Designing a minibinder against a YybH family protein

The target, a YybH family protein from Pseudomonas veronii: MPSTAPQLEQIKTTLQQIQDLWHQGKADDVVSHYASDAILTGEGIPVVVRGSEQLQQGLAGLLASAPDANFDIRIGRVLAEDVAETWITVSAQSSGLALRALLVWVRIGGAWQIKSESFSAGGSF

The starting binder, 70 residues long: MELNEEQKEIMKKYVYHYKLMKEIIEEEVDDPDPIDAFLDDALEFFVYALSDAFGSDEKEIREIFKKYLN

The predicted pose of the binder on its target:
Amino acid sequence: MPSTAPQLEQIKTTLQQIQDLWHQGKADDVVSHYASDAILTGEGIPVVVRGSEQLQQGLAGLLASAPDANFDIRIGRVLAEDVAETWITVSAQSSGLALRALLVWVRIGGAWQIKSESFSAGGSF
Amino acid sequence: MELNEEQKEIMKKYVYHYKLMKEIIEEEVDDPDPIDAFLDDALEFFVYALSDAFGSDEKEIREIFKKYLN
């Protein structure tokens, strides 16, 4: 069995922290795990969301509609010492939400932050 | 297939998102091999999203997406 790269274990821990904050309704704290210049795109969003203010508005809306969302890493790939990608699923029983997302992560000052995220409808790959 | 005007706008949006991700990865990663692997992953992600949104075959959407990349 190949061992999981330490970067992917650290990202898994970070994503669990994001999920815990999400369950607590702490949208500002969730946004703090995104890079200050992060972009967010997705199905049903007519424009690319950029930067902390727009990101706050977009994520607050999603959190309000699916406060019980769970995030699961399905595939991860280390791209460089401080760069990785993950394919995740997002699901929420309360709403029937099922999304898949592609995330680009960068490690800045020892912390993994989401630099880019795109999501689409559907809970499987 | 031919895209209607709404589909063209959606296609342009997703192609733009792909190009932004490409720029980020090319700035952050020096080795061309993981860059290429990521770009393959991203292409499939966006093609799947567009195929699902349009109710169209992935093979056709992939060909159109690649044409818009030029």
């Amino acid at each position: 069995m190949p061992s999981t790269a330490p970067q992917l274990e650290q990202i898994k821990t970070t994503l669990q922290q994001i999920q815990d904050l999400w369950h607590q309704g702490k949208a500002d704290d969730v946004v703090s795990h995104y890079a200050s210049d992060a972009i967010l795109t997705g199905e049903g969003i007519p424009v690319v969301v950029r930067g902390s203010e727009q990101l706050q508005q977009g994520l607050a809306g999603l959190l309000a509609s699916a406060p019980d969302a769970n995030f699961d890493i399905r595939i991860g790939r280390v791209l460089a010492e401080d760069v990785a990608e993950t394919w995740i699923t997002v699901s929420a029983q309360s709403s029937g939400l099922a999304l898949r997302a592609l995330l680009v992560w960068v490690r800045i000052g020892g912390a993994w932050q989401i630099k880019s995220e795109s999501f689409s409808a559907g809970g499987s790959f | 297939m031919e895209l209607n005007e709404e589909q063209k706008e959606i296609m342009k949006k997703y192609v733009y998102h792909y190009k932004l991700m490409k720029e980020i990865i090319e700035e952050e990663v020096d080795d061309p091999d993981p860059i290429d692997a990521f770009l393959d992953d991203a292409l499939e992600f966006f093609v799947y999203a567009l195929s699902d949104a349009f109710g169209s075959d992935e093979k056709e959407i992939r060909e159109i997406f690649k044409k818009y990349l030029n």

The site is a stretch of target strands and nearby loops. Binder helix 1 runs past the target's T41, V48 and K115, while helix 2 lies over its L79, W87 and R100. Every structure and binding effect described here is computed, and none is measured. Each round changes the incumbent, the best design so far, and its changes carry forward only if the variant ranks better.

1. What do K13W, E28A, P34F and Y48E do to the starting binder? The variant scores far below it. The old residues reach the target's I45 backbone, V83 and V106, L79, and R100 respectively. The model cannot place the variant reliably, so its new contacts are unknown.

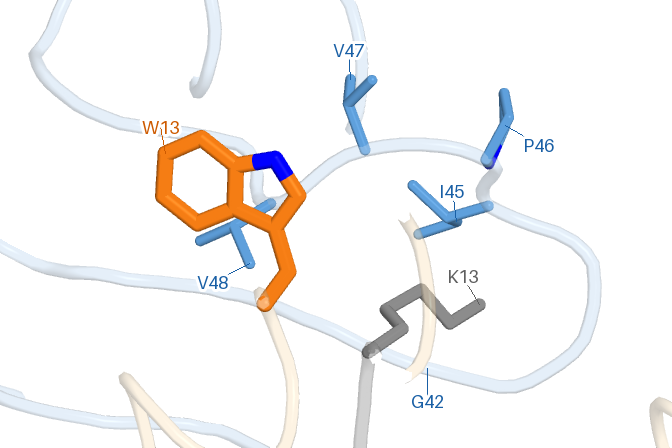
K13W is shown near target G42 and I45 to V48, with the old side chain gray, the new one orange and target residues blue. The close-ups each come from a single predicted structure, whose polar contacts are dashed; the text follows the consensus of the predictions, so the two can differ.

2. How do F38N and A49K fare together? They are predicted to diminish binding sharply. Binder F38 rests on target L79, E85, L102 and V104, whereas A49 only grazes target S120. No dependable complex emerges, plausibly because a small polar amide cannot cover that largely greasy patch.

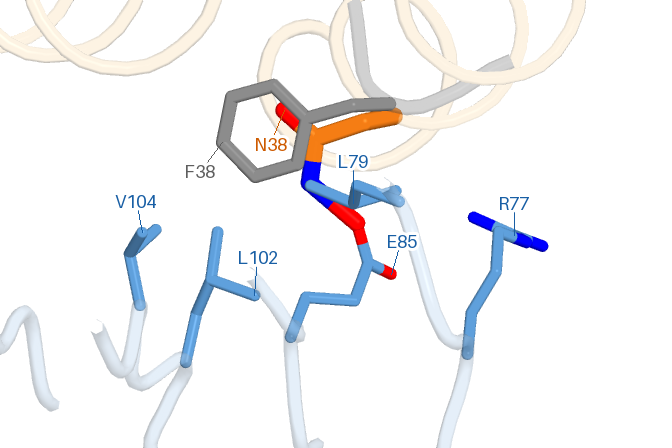
F38N is shown with target L79, E85, L102 and V104.

3. What follows from Y14E, I25P, F45M and A49K? The design ranks far worse, and its placement is uncertain. It gives up the tyrosine that hydrogen-bonds to the target's E43 backbone and the ring lying against target W87 and L102. Proline may also disrupt helix 1, where I25 meets target V104.

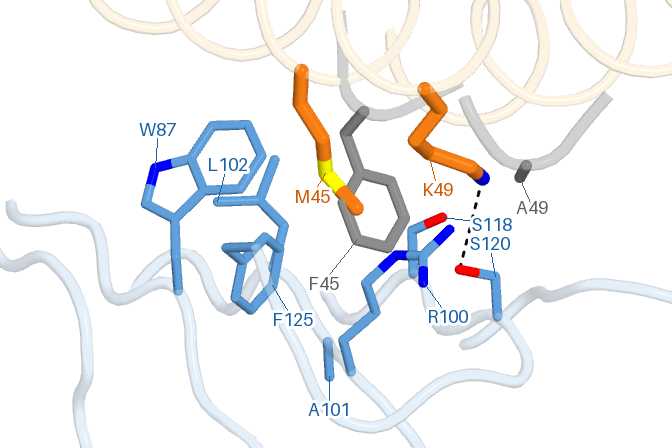
F45M and A49K appear with target W87, R100, L102 and S120.

4. Where do H17L and D41I leave the design? It underperforms badly in silico, with no trustworthy binding geometry. Binder H17 hydrogen-bonds to target T41, and binder D41 forms a salt bridge with target R77. Hydrocarbon side chains can do neither, which may explain the drop.

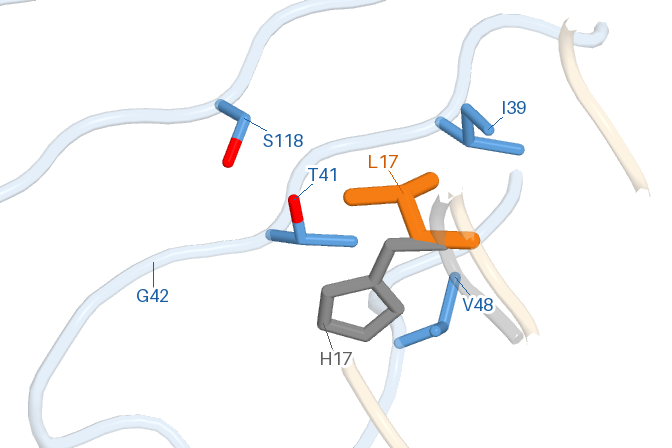
H17L is laid onto the earlier design's pose, near target I39, T41 and G42.

5. What is the effect of Y14F with F38V? The modelled interaction gets much weaker. Binder F14 lies against target T41 and G42 but lacks the hydrogen bond to the target's E43 backbone. Binder V38 keeps target L79 and E85 but no longer reaches L102 or V104. Either loss could be responsible.

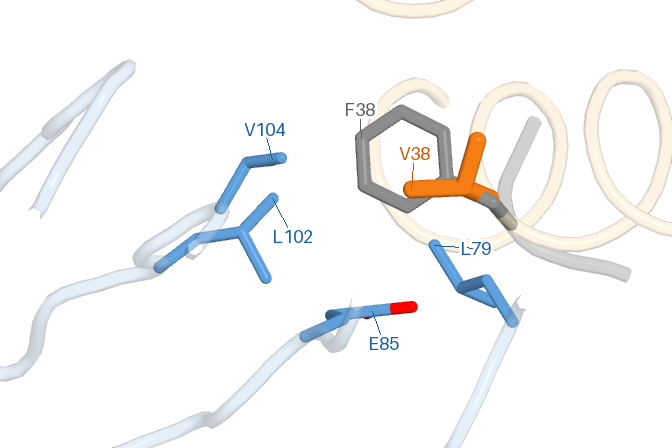
F38V is drawn beside target L79, E85, L102 and V104.

6. How does the binder respond to Y16H, H17N, F38Y and F45R? It scores far below the incumbent and finds no clear position on the target. Binder Y16's hydrogen bond to target R50 is at stake, as is the packing of both replaced phenylalanines. Arginine at binder position 45 would also bring positive charge near target R100.

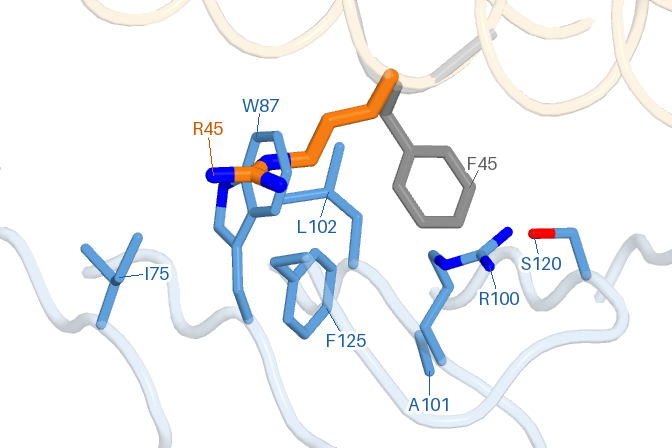
F45R is overlaid on the earlier design's pose, with target W87, R100 and L102.

7. What comes of pairing D41P with F45R? Predicted binding falls steeply, and the complex is too uncertain to read. Both old residues lean on target W87. Proline removes the partner of target R77 and probably distorts helix 2, while arginine replaces a flat hydrophobic ring with a flexible charge.

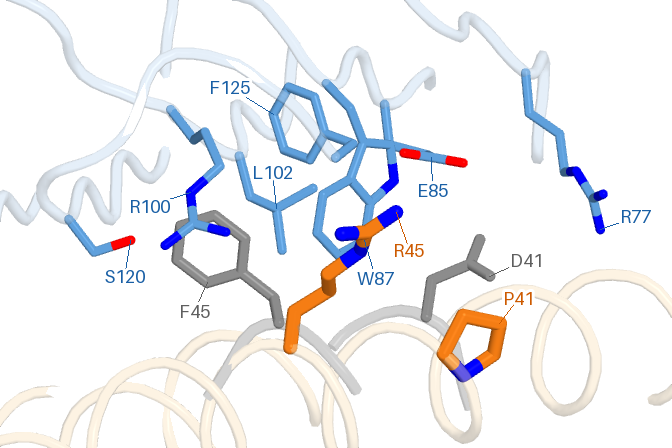
D41P and F45R are shown with target R77, E85, W87 and R100.

8. How do L20S, A37V, F45A and A49Y compare with the incumbent? They rank far worse. Binder S20 barely reaches target I39, and A45 retains only target W87 from the phenylalanine's broad footprint. Binder V37 still meets target R77, and Y49 adds packing on target E43 and S120, apparently too little to compensate.

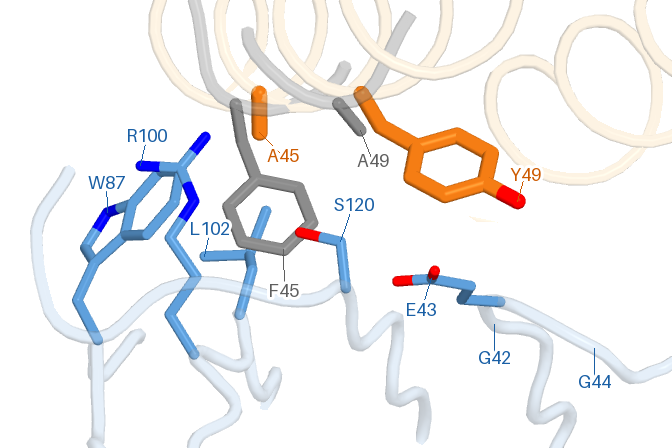
F45A and A49Y appear with target E43, W87, L102 and S120.

9. What happens with K13M, Y14W, D41L and F45Y? The modelled interaction gets weaker. Binder Y45 keeps much of the ring's packing and adds hydrogen bonds to target S120 and the backbone of R100, S118 and S120. However, binder L41 loses the salt bridge to target R77, and M13 and W14 trade backbone hydrogen bonds for packing. Those losses may outweigh whatever the tyrosine offers.

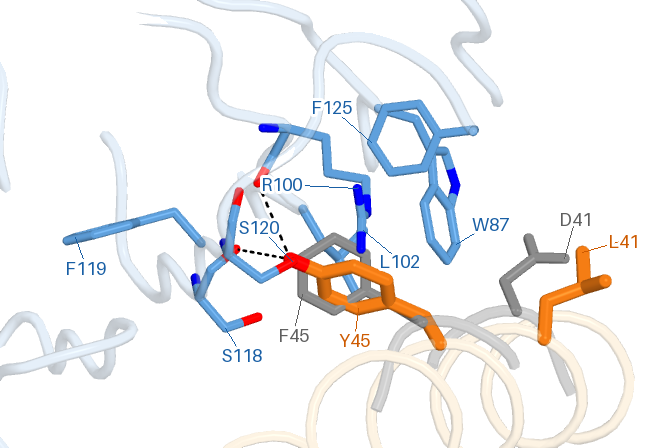
F45Y and D41L are drawn with target W87, R100, S118 and S120.

10. What do I24V, F38L, F45L and F46Y bring? The variant underperforms by a wide margin and cannot be positioned with confidence. Binder I24 meets target K115, and F46 meets target S118. Leucine keeps binder positions 38 and 45 greasy, so ring size and shape may matter too, though these changes cannot be separated.

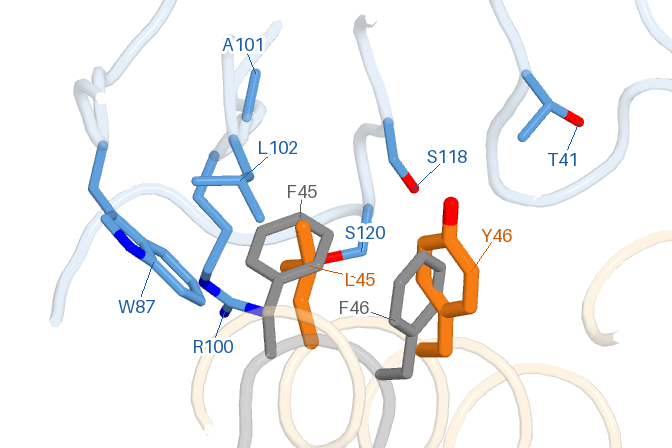
F45L and F46Y are shown with target W87, L102 and S118.

11. How does H17N fare alongside A37L? The pair is predicted to boost binding and becomes the incumbent. Binder N17 preserves the hydrogen bond to target T41 with a smaller side chain, and L37 offers more hydrocarbon to target R77. Elsewhere, binder Y14 gains a hydrogen bond to target E43, while Y16 loses its bond to target R50. Neither change is tested alone, but H17N's presence here suggests that the other changes caused the drop in round 6.

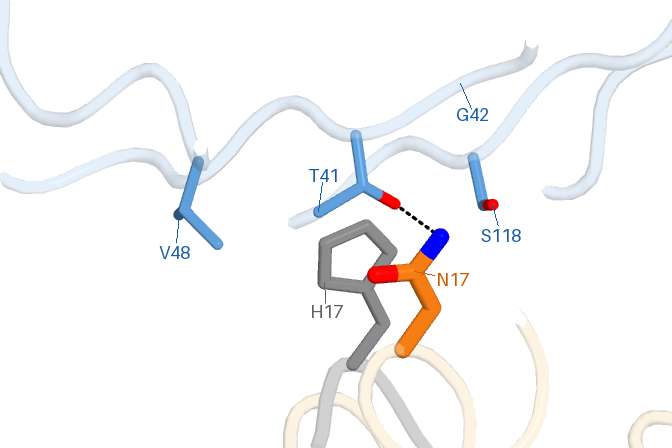
H17N is shown beside target T41, G42, V48 and S118.

12. What do K13A, E28D, F45R and D52Q do to this incumbent? The result scores far below it, without a credible complex. In the incumbent, binder E28 and D52 form salt bridges with target K115 and R100. Shortening one acid and neutralizing the other could undo both, just as the ring at binder position 45 is removed.

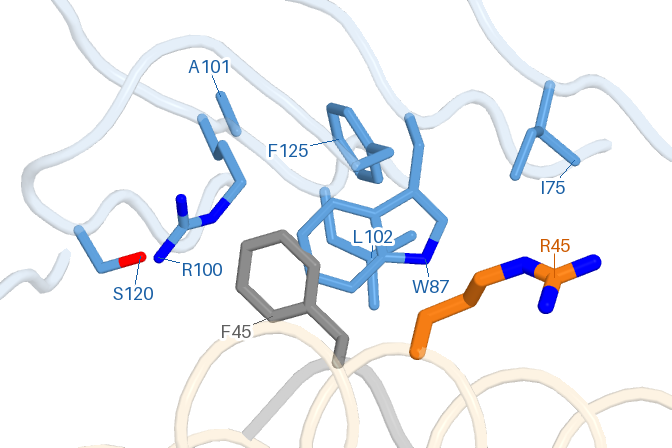
F45R appears with target W87, R100, L102 and F125.

13. Where do M21R, V29Y, E44K and D52Q lead? The design ranks far worse, and its fit is unresolved. Binder M21 lies across target L102 and S116 to S118, where a buried charge would probably be costly. Binder V29's contact with target V83 and D52's salt bridge are also at stake, while E44 only brushes target W87.

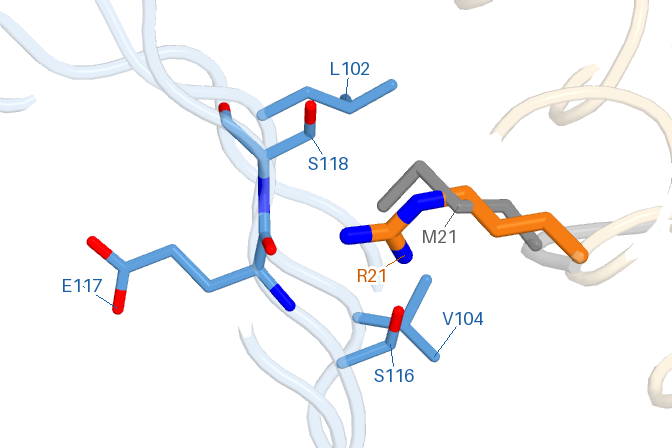
M21R is laid onto the earlier design's pose, near target L102 and S116 to S118.

14. What is the result of K13M with N17H? Together they are predicted to diminish binding. Binder M13 loses the lysine's hydrogen bonds to the target's G42 and I45 backbone. The restored histidine touches target T41, this time without hydrogen-bonding to it. Either change could account for the decline.

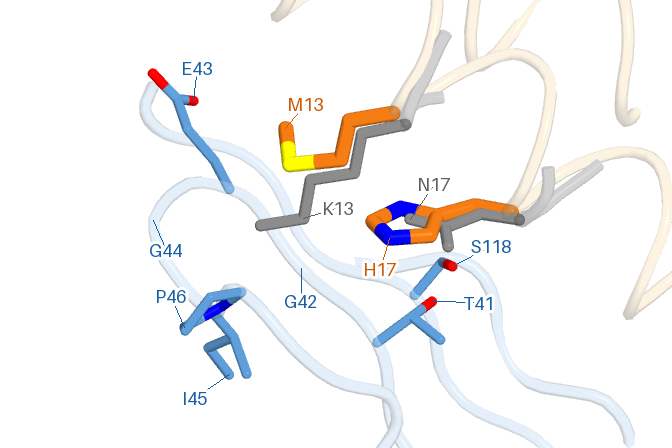
N17H and K13M are drawn with target T41, G42 and I45.

15. How do E28D, F38W, F45R and Y48P perform? The variant underperforms heavily in silico, leaving no reliable pose to inspect. Binder Y48 normally covers target R100, S124 and F125, and proline would remove that ring and strain the helix. Tryptophan may crowd the patch around target L102, though arginine at binder position 45 is another suspect.

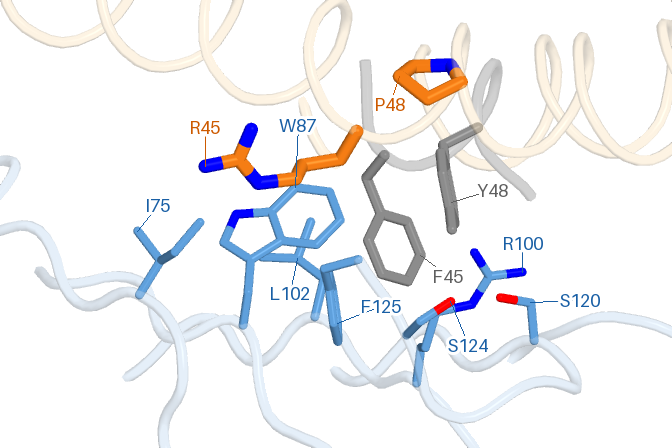
F45R and Y48P are shown with target W87, R100, S124 and F125.

16. What does A42T do in combination with F45W? The modelled interaction becomes far weaker. Binder T42 now presses on target L102, while W45 loses that contact but keeps target W87, R100, A101 and F125. Binder F46 leaves target S118, and Y14 loses its hydrogen bond to target E43. The added bulk may shift the binder.

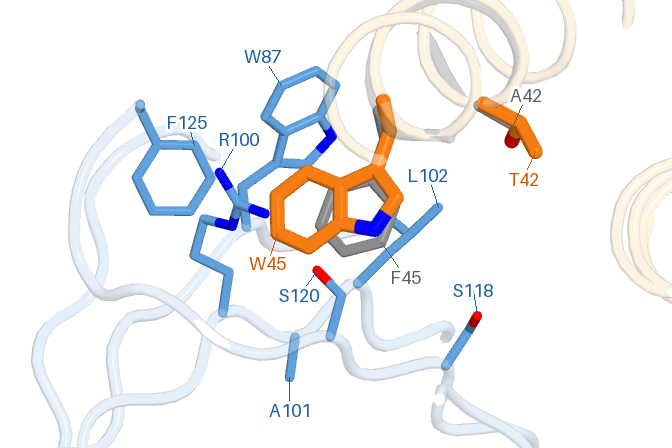
F45W and A42T appear with target W87, R100, L102 and F125.

17. What follows from I10K, K13R, I24T and P34I? This set scores above the incumbent and takes its place. Binder K10 forms a salt bridge with target E43, where isoleucine had no steady contact. Binder T24 leaves target I39, keeps S116 and adds V104 and K115. Binder I34 stays on target L79 and may suit the helix better than proline. The credit cannot be divided, but binder R13 only skims target I45, so the old backbone hydrogen bonds seem dispensable here.

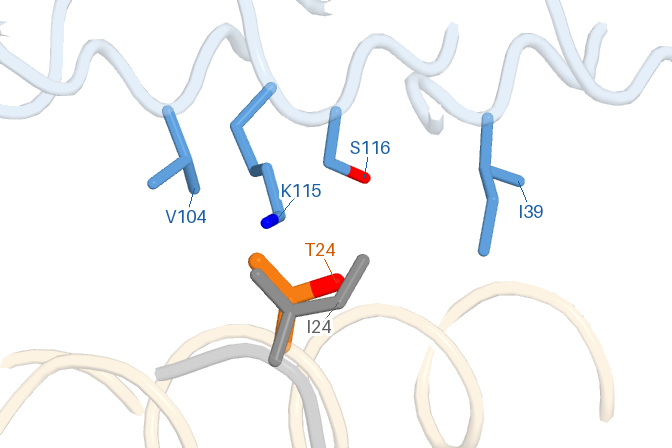
I24T is drawn with target I39, V104, K115 and S116.

18. How do L20F, E28R, L37E and A42V fare? They rank worse than the incumbent. Binder F20 reaches target I39, K115 and S116, V42 meets target L102, and E37 forms a salt bridge with target R77. Yet binder R28 puts like charge beside target K115, replacing a salt bridge, and binder K10 and Y14 lose their bonds to target E43. These electrostatic and polar losses may outweigh the gains.

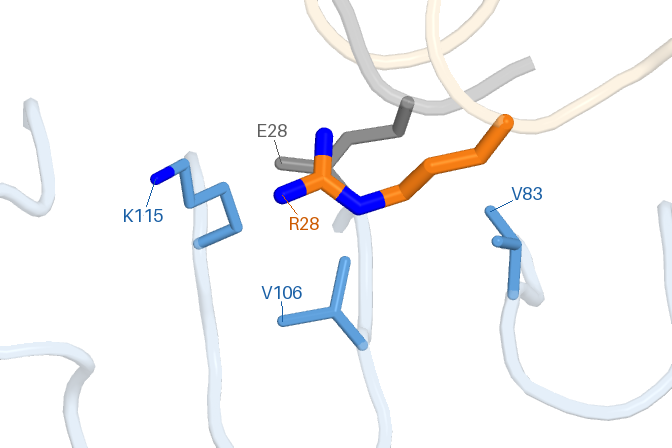
E28R is shown beside target V83, V106 and K115.

The best design overall comes from round 17. It carries I10K, K13R, H17N, I24T, P34I and A37L, ranks better than the start and has a confidently predicted interface.

Its sequence: MELNEEQKEKMKRYVYNYKLMKETIEEEVDDPDIIDLFLDDALEFFVYALSDAFGSDEKEIREIFKKYLN

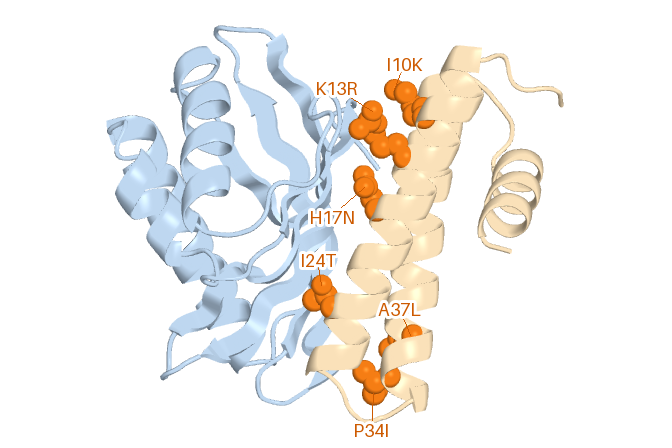
The whole final complex shows the target in pale blue, the binder in pale orange and side chains that differ from the start as orange spheres.

What does this target want from a binder? The predictions favor a hydrophobic center on its strands: binder F38 over target L79, L102 and V104, F45 against target W87, R100 and F125, and M21 over target L102 and S116 to S118. Every variant replacing one of these ranks worse, though always with other changes present.

Around that center, the predictions favor complementary charges, with binder K10 facing target E43, E28 facing K115, D41 facing R77 and D52 facing R100. They also favor compact polar side chains at binder positions 17 and 24, tyrosines at 14 and 48, and aliphatic ones at 34 and 37. They argue against new prolines within the helices, charges in the hydrophobic center, smaller or bulkier substitutes for F38 and F45, and a positive side chain beside target K115.